Client: Which surface of the target does this nanobody cover?

Consultant: It covers two helices of a bacterial 2-iminobutanoate/2-iminopropanoate deaminase, the glycine-rich loop after the first of them, and a stretch near the end of the chain. The structures are all predictions, and every statement about binding is inferred from them without any measurement.

Client: Here is the target: MVGWNNEVTFESDDFVDQVRRALQNIVTLLAEAGGRPEHLVRLVWYVTDREEYLRSQEALGRAYREVIGRHYPAMSVVEVKGLVEPGAKVEIEATAVIPDGDERPGREHRRGRREGGK

And here is the starting nanobody: EVQLVESGGGQVETGGSLRLSCQASGSVSSIIVMAWFRQRPGKEREFVATIVISNGDTTYGSSVKGRFTISRDNAKSTVYLQMNSLKPEDTAVYYCYAVSRKGSSWGQGTQVTVSS

Predicted structure:
């Protein structure tokens, strides 16, 4: 199991924009490991304003589907007094498990690998 | 569904340059990040570079930083890997990789051979 901590560096004060950027950074880290969103097993959201999170849920849902898709790992949301980065409203910590087979180009099986159960 | 086609591989002498291309097709609007990986002879596949399609942010593996540059042309749905100051240890099959909202895709790979 691989745990990742992802702190958002902003160009925006908008909460949903910060979430989108954090999720994009998570996808970048997944890609570096040869993974994909389906390998996520847990997300922990640290937010500075619980009420802003609650009233933003429709927009957050859209941003999430645009970046991660319809994979929903176990999630926790925790309100914190502040984040180290100035102006940060959110930080998302991700944990992923990437099976060895999913790290390789294509589906490589013994003989006839190109046809493995696609 | 995203399909990836690499091109630009070949043979080059030490110190030379080569530019790889990876053209994406299919559901290209769903692509979030594209990357290059390589597999050197007898080694496991290793990360080379990434680019975030929406904003152009890049990351590089430590062995190629400063020598390789990943870039994109969103109008052509293509990413490039400019490889400069090539060394024999850069000899590998280079693979394009794309991560989308619903999965990921690998290219078939293109061989790069750097001779002494």
């Amino acid at each position: 199991m691989v745990g990742w901590n992802n702190e958002v560096t902003f160009e925006s004060d908008d909460f949903v924009d910060q979430v989108r950027r954090a999720l994009q950074n998570i996808v970048t880290l997944l890609a570096e490991a040869g993974g994909r969103p389906e390998h996520l097993v847990r997300l922990v959201w640290y937010v500075t304003d619980r009420e802003e999170y609650l009233r933003s849920q429709e927009a957050l849902g859209r941003a999430y589907r645009e970046v991660i898709g319809r994979h929903y790992p176990a999630m926790s949301v925790v309100e914190v007094k502040g984040l180290v980065e100035p102006g940060a409203k959110v930080e998302i910590e991700a944990t992923a498990v990437i099976p060895d087979g999913d790290e390789r180009p294509g589906r490589e099986h013994r003989r006839g690998r190109r046809e493995g159960g696609k | 569904e995203v399909q990836l086609v690499e091109s630009g591989g070949g043979q080059v002498e030490t110190g030379g340059s080569l530019r790889l291309s990876c053209q994406a097709s299919g559901s290209v609007s769903s692509i979030i990040v594209m990357a290059w990986f390589r597999q050197r002879p007898g080694k496991e596949r290793e990360f080379v570079a990434t680019i975030v399609i929406s904003n152009g942010d890049t990351t590089y593996g430590s062995s190629v930083k400063g020598r390789f540059t990943i870039s994109r042309d969103n109008a052509k749905s293509t990413v490039y890997l400019q490889m400069n100051s090539l060394k024999p240890e850069d000899t590998a099959v280079y693979y394009c990789y794309a991560v989308s909202r619903k999965g990921s895709s690998w290219g078939q790979g293109t061989q790069v051979t750097v001779s002494s």

Numbering runs sequentially along each chain, with no antibody scheme. Where does the binder sit?

Consultant: Its CDR1 residues Ile32 and Val33 rest on the target around Val27. CDR2 hydrogen-bonds to target Gln24 and Glu32, CDR3 runs from target Ala31 across to Glu66, and the framework reaches target Glu103 through Pro105.

Client: What does Lys102Phe do in the binder's CDR3?

Consultant: Predicted binding is stronger. The lysine only grazes target Glu38, while the phenylalanine brushes target His71 in a shifted pose. Such faint contacts do not explain the gain, though the repositioning may contribute. This mutant becomes the parent sequence, the design that further changes build on.

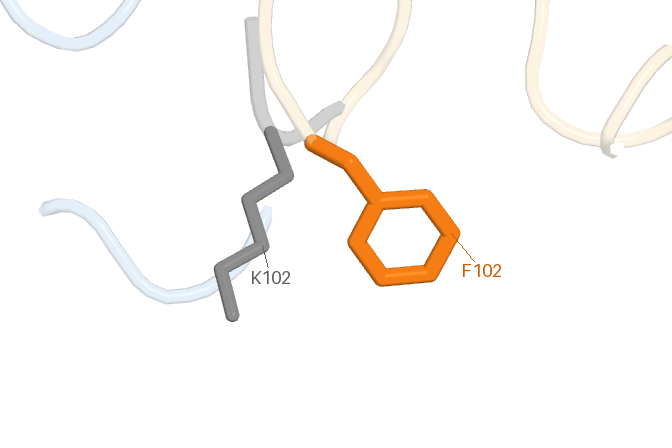
Lys102Phe, with the old binder overlaid on the new pose and no target residue near enough to draw; close-ups show old side chains gray, new ones orange and target residues blue. Here and below, any dashes link polar atoms that lie close in one sampled model; the text follows the consensus of the predictions, so the two can differ.

Client: How about Tyr97Ile, also in CDR3?

Consultant: It is strongly disfavored by the calculation. The tyrosine lies against target Ala31 and Gly34 and hydrogen-bonds to the backbone of Gly34 and Gly35. With isoleucine, no reliable binding pose emerges. Glycines leave their backbone accessible, and a short, branched hydrocarbon has no way to hydrogen-bond to it.

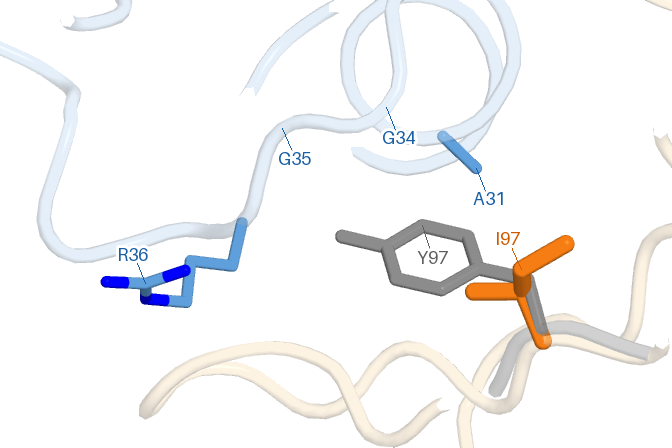
Tyr97Ile overlaid on the parent's pose, with target Ala31, Gly34, Gly35 and Arg36.

Client: And Tyr97Arg?

Consultant: Predicted affinity falls sharply. Arginine hydrogen-bonds to the backbone of target Ala31, Gly34 and Gly35 and still touches Gly34. However, binder Val99 loses target Pro37, and binder Ser104 loses target Arg36. Hydrogen bonds alone seem insufficient here, so the flat ring probably matters too. Tyrosine stays.

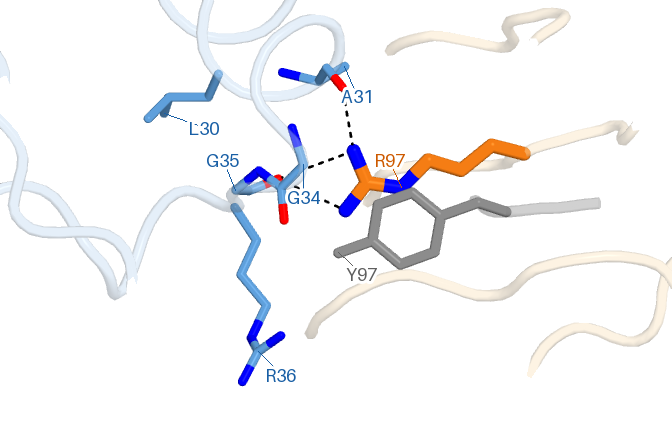
Tyr97Arg with target Leu30, Ala31, Gly34, Gly35 and Arg36.

Client: What happens with Val99Ser, further along CDR3?

Consultant: That gives a large predicted loss. Valine nestles among target Val27, Ala31, Arg36 and Pro37, and the serine mutant has no dependable pose. A small polar side chain probably leaves this mostly hydrophobic patch poorly covered.

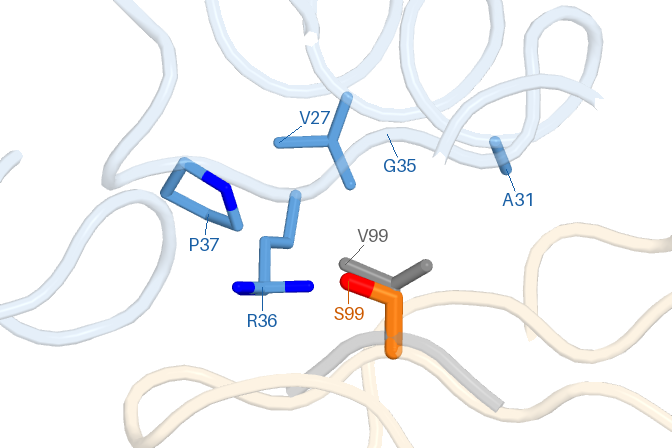
Val99Ser overlaid on the parent's pose, with target Val27, Ala31, Gly35, Arg36 and Pro37.

Client: Does Val28Trp in CDR1 make a difference?

Consultant: Predicted binding is essentially unchanged. Neither side chain keeps a consistent contact with the target. Elsewhere, binder Arg45 and Tyr95 regain packing against target Glu103 and Pro105, without a net benefit. The parent sequence keeps its valine.

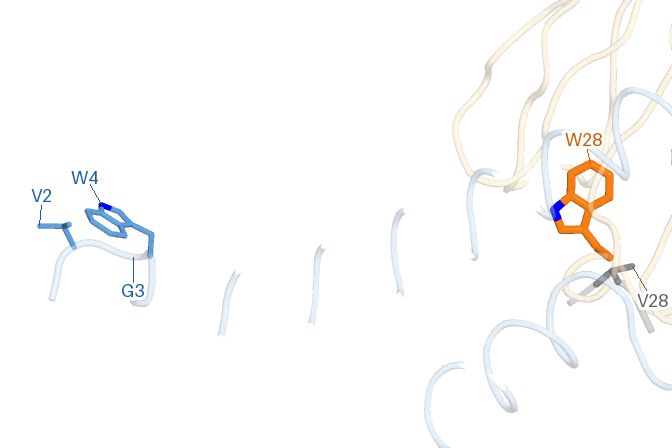
Val28Trp with target Val2, Gly3 and Trp4.

Client: What about Ile31Met in the same loop?

Consultant: Predicted binding is weaker, so isoleucine is retained. Neither residue has a lasting hold on the target, which leaves the loss unexplained by contacts. Isoleucine may help shape the loop that presents binder Ile32 and Val33.

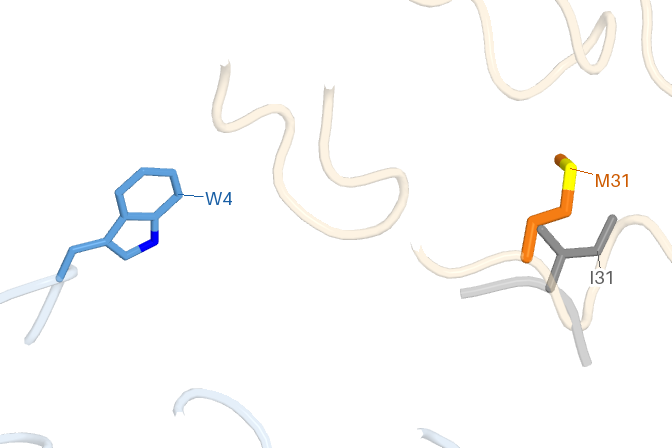
Ile31Met with target Trp4.

Client: How does Ser104Asp in CDR3 fare?

Consultant: The calculation disfavors it. Serine sits against target Arg36, and aspartate keeps that contact while adding a salt bridge to it. The charges are complementary, but the bridge may not repay the cost of stripping water from them. The change is dropped.

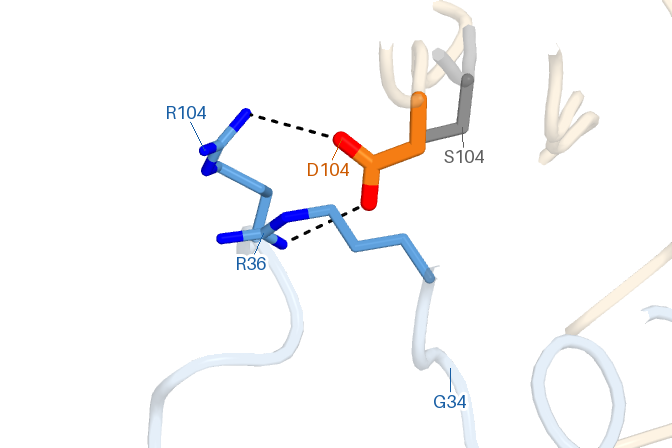
Ser104Asp with target Gly34, Arg36 and Arg104.

Client: And Arg101Tyr, in the middle of CDR3?

Consultant: Predicted binding is much weaker. Arginine leans on target Glu66, and a backbone hydrogen bond links it with target His71. The tyrosine mutant cannot be placed with confidence. A bulky aromatic ring may fit badly at the end of this target helix.

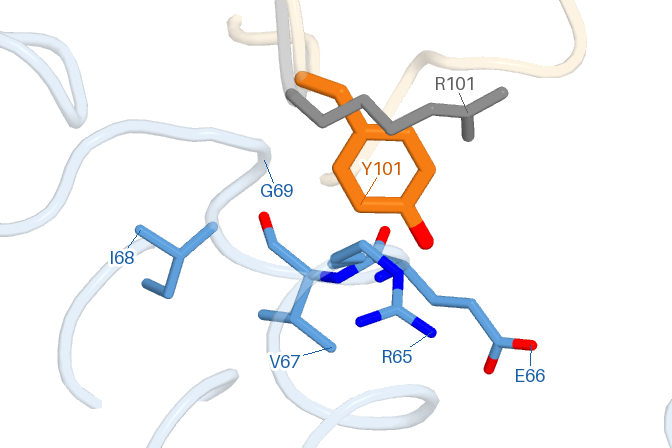
Arg101Tyr overlaid on the parent's pose, with target Arg65 through Gly69.

Client: What does Ser104Tyr give?

Consultant: A steep fall in predicted affinity. Where serine rests against target Arg36, tyrosine leaves the binder without a trustworthy pose. Together with the aspartate result, this suggests little tolerance for anything larger than serine.

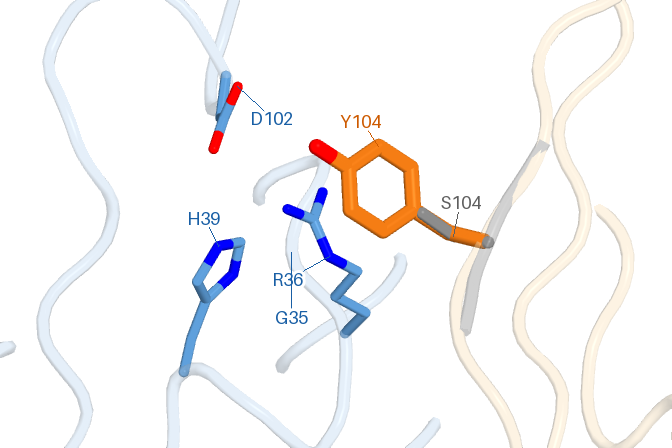
Ser104Tyr overlaid on the parent's pose, with target Gly35, Arg36, His39 and Asp102.

Client: How does Tyr97Met compare with the parent sequence?

Consultant: It is heavily disfavored by the calculation, and no convincing pose results. Methionine is long and flexible, but it offers neither a ring to lay against target Ala31 and Gly34 nor a hydroxyl for the backbone of Gly34 and Gly35.

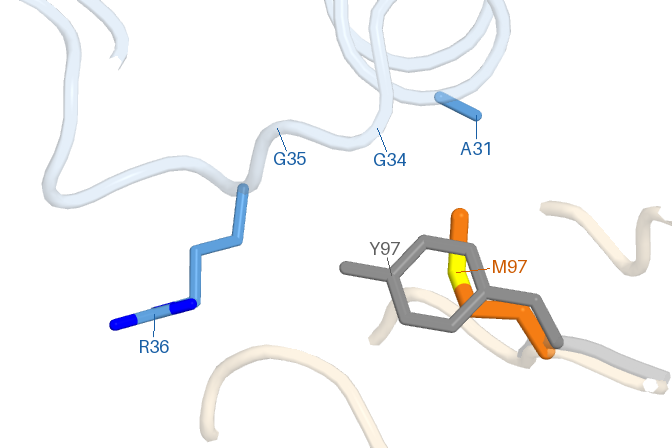
Tyr97Met with target Ala31, Gly34, Gly35 and Arg36.

Client: What about Ser100Gly in CDR3?

Consultant: That is a predicted gain. Serine just skims target Pro37, while glycine lightly touches both Pro37 and Val67. Next door, binder Arg101 acquires a hydrogen bond to the backbone of target Glu66. Removing the side chain may let the loop settle more comfortably against the helix. Gly100 joins Phe102 in the parent sequence.

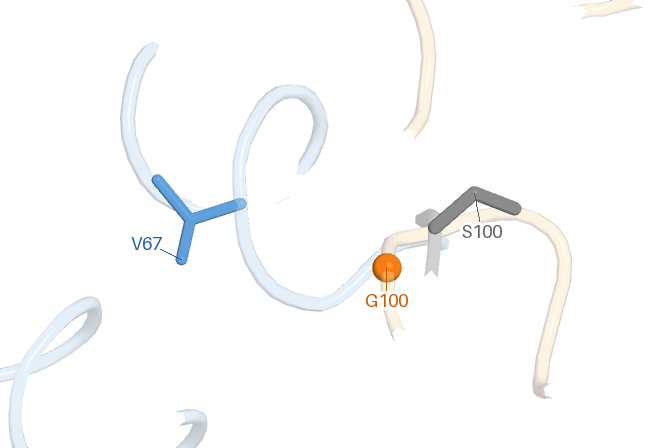
Ser100Gly with target Val67.

Client: And Tyr97Met on this updated parent sequence?

Consultant: Again the predicted loss is large. Tyrosine still touches target Gly34 and hydrogen-bonds to the backbone of Gly34 and Gly35, whereas methionine yields no reliable pose. The nearby glycine does not appear to ease the need for tyrosine.

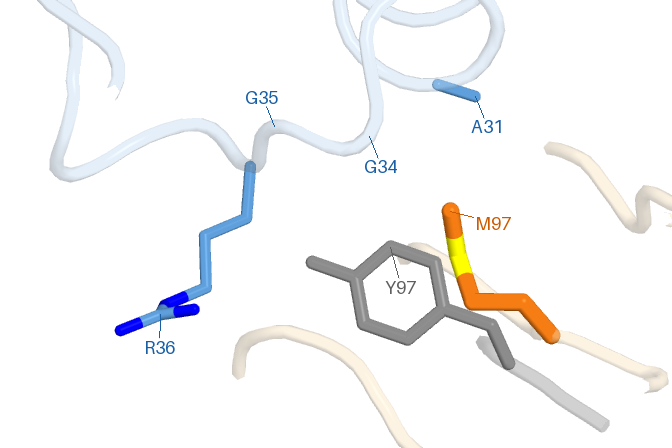
Tyr97Met in the Gly100 background, with target Ala31, Gly34, Gly35 and Arg36.

Client: What does Arg101Pro do?

Consultant: Predicted affinity rises. Proline keeps the packing against target Glu66 but gives up arginine's hydrogen bond to that residue's backbone. The contacts alone do not account for the improvement. Proline's ring restricts its own backbone and may hold CDR3 in a suitable turn. The parent sequence now carries Gly100, Pro101 and Phe102.

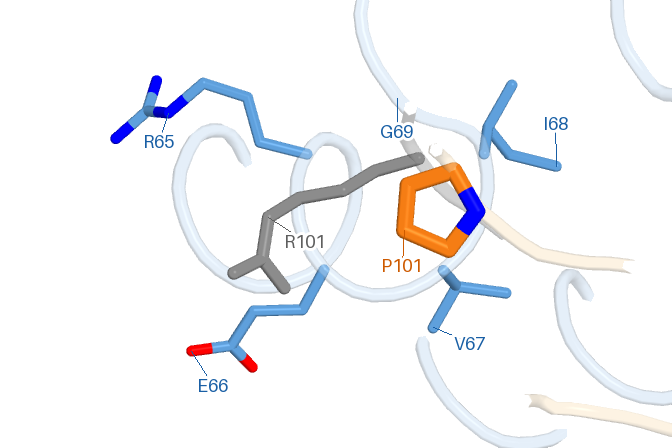
Arg101Pro with target Arg65 through Gly69.

Client: How about Ser104Thr?

Consultant: Predicted binding becomes far weaker. Both residues lie against target Arg36, so the contacts offer no explanation. Threonine's extra methyl group might crowd the site or alter the loop's preferred shape, consistent with the other larger replacements. Serine remains.

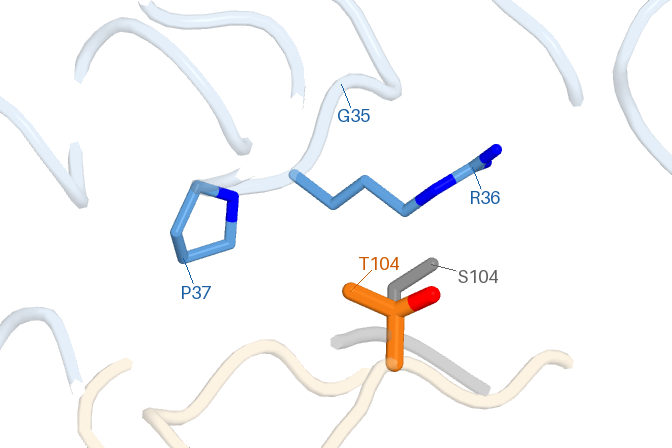
Ser104Thr, with the old binder overlaid on the new pose, beside target Gly35, Arg36 and Pro37.

Client: What comes of Pro101Trp?

Consultant: The calculation strongly disfavors it. Proline packs only against target Glu66, while tryptophan spreads over Glu66, Val67, Ile68 and Gly69 and hydrogen-bonds to the Glu66 backbone. The wider footprint probably fails to compensate for the added bulk and the loss of proline's constraint.

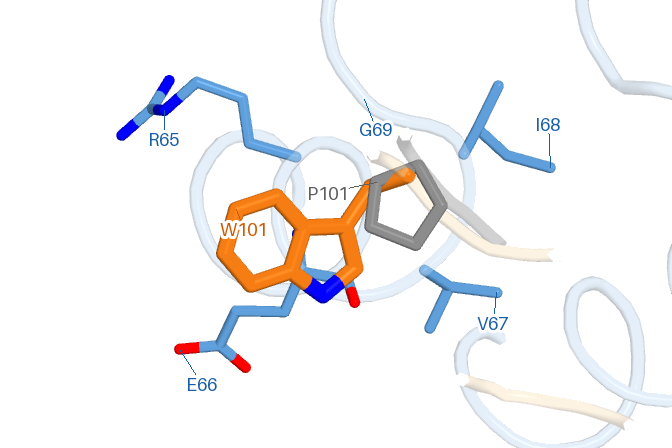
Pro101Trp with target Arg65 through Gly69.

Client: And Pro101Val?

Consultant: Predicted affinity falls a long way. Valine keeps target Glu66 and adds Val67 and Gly69. Since it is close to proline in size, bulk cannot be the whole story at this position. Backbone shape is the likelier influence, and proline is kept.

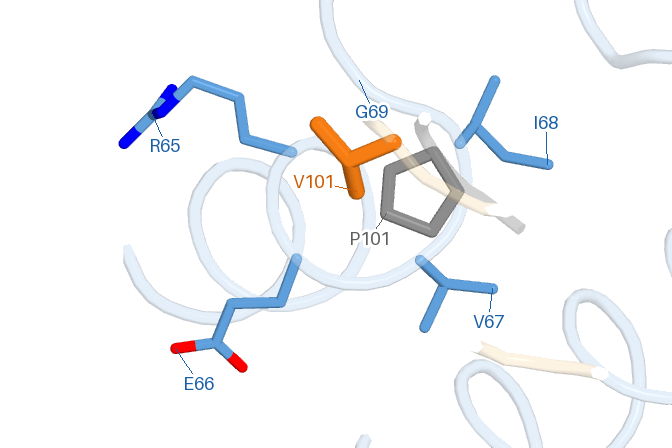
Pro101Val with target Arg65 through Gly69.

Client: What is the effect of Val99Leu?

Consultant: It brings a large predicted loss. Leucine keeps valine's contacts with target Val27, Ala31 and Pro37 and also reaches Leu30, but the pose moves. Binder Val52 and Ile53 pick up target Thr28 and Trp4, respectively. Meanwhile, binder Ser54 loses its hydrogen bond to target Gln24, and binder Tyr97 loses its bond to the target Gly34 backbone. The longer side chain seems to lever the binder out of position.

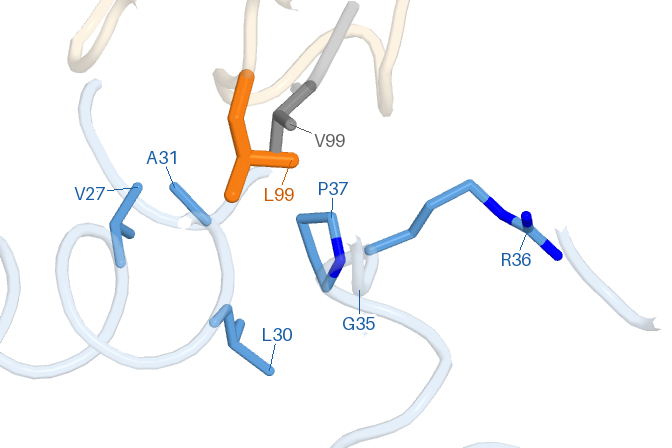
Val99Leu with target Val27, Leu30, Ala31, Gly35, Arg36 and Pro37.

Client: Which design comes out best overall?

Consultant: The one with Ser100Gly + Arg101Pro + Lys102Phe. Its predicted binding is far stronger than that of the starting nanobody, and its interface is modelled with confidence.

Its sequence is: EVQLVESGGGQVETGGSLRLSCQASGSVSSIIVMAWFRQRPGKEREFVATIVISNGDTTYGSSVKGRFTISRDNAKSTVYLQMNSLKPEDTAVYYCYAVGPFGSSWGQGTQVTVSS

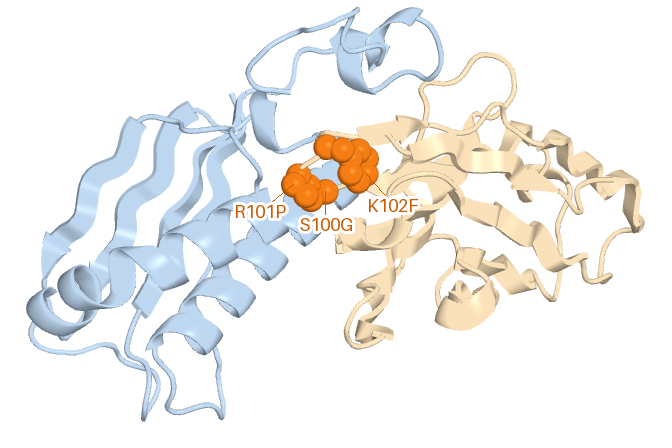
The whole final complex, with the target pale blue, the binder pale orange and the side chains changed by Ser100Gly + Arg101Pro + Lys102Phe as orange spheres.

Client: So what does this target want from a binder?

Consultant: The predictions favor a close fit around target Val27 through Pro37. Binder position 97 calls for tyrosine, which combines a flat ring with hydrogen bonding to the glycine loop. Position 99 suits valine, hydrophobic but compact, and position 104 suits a small serine beside target Arg36. At positions 100 to 102, glycine, proline and phenylalanine are favored, probably more for loop shape and placement than for direct contact.

The surrounding contacts are modelled but not probed by any mutant. Binder Ile32 and Val33 cover target Val27, while Phe37 and Phe47 meet target Glu32. Binder Ser54 and Thr59 hydrogen-bond to target Gln24 and Glu32, and binder Asp57 and Glu44 form salt bridges with target Arg21 and Arg104. Binder Arg45, Tyr95 and Trp106 rest on the stretch from target Glu103 to Pro105.

The predictions argue against replacing Tyr97 or Ile31, making Val99 polar or longer, enlarging Ser104, or putting an aromatic residue or valine at position 101. On this surface, they give no reason to accept an extra contact or salt bridge at the expense of fit.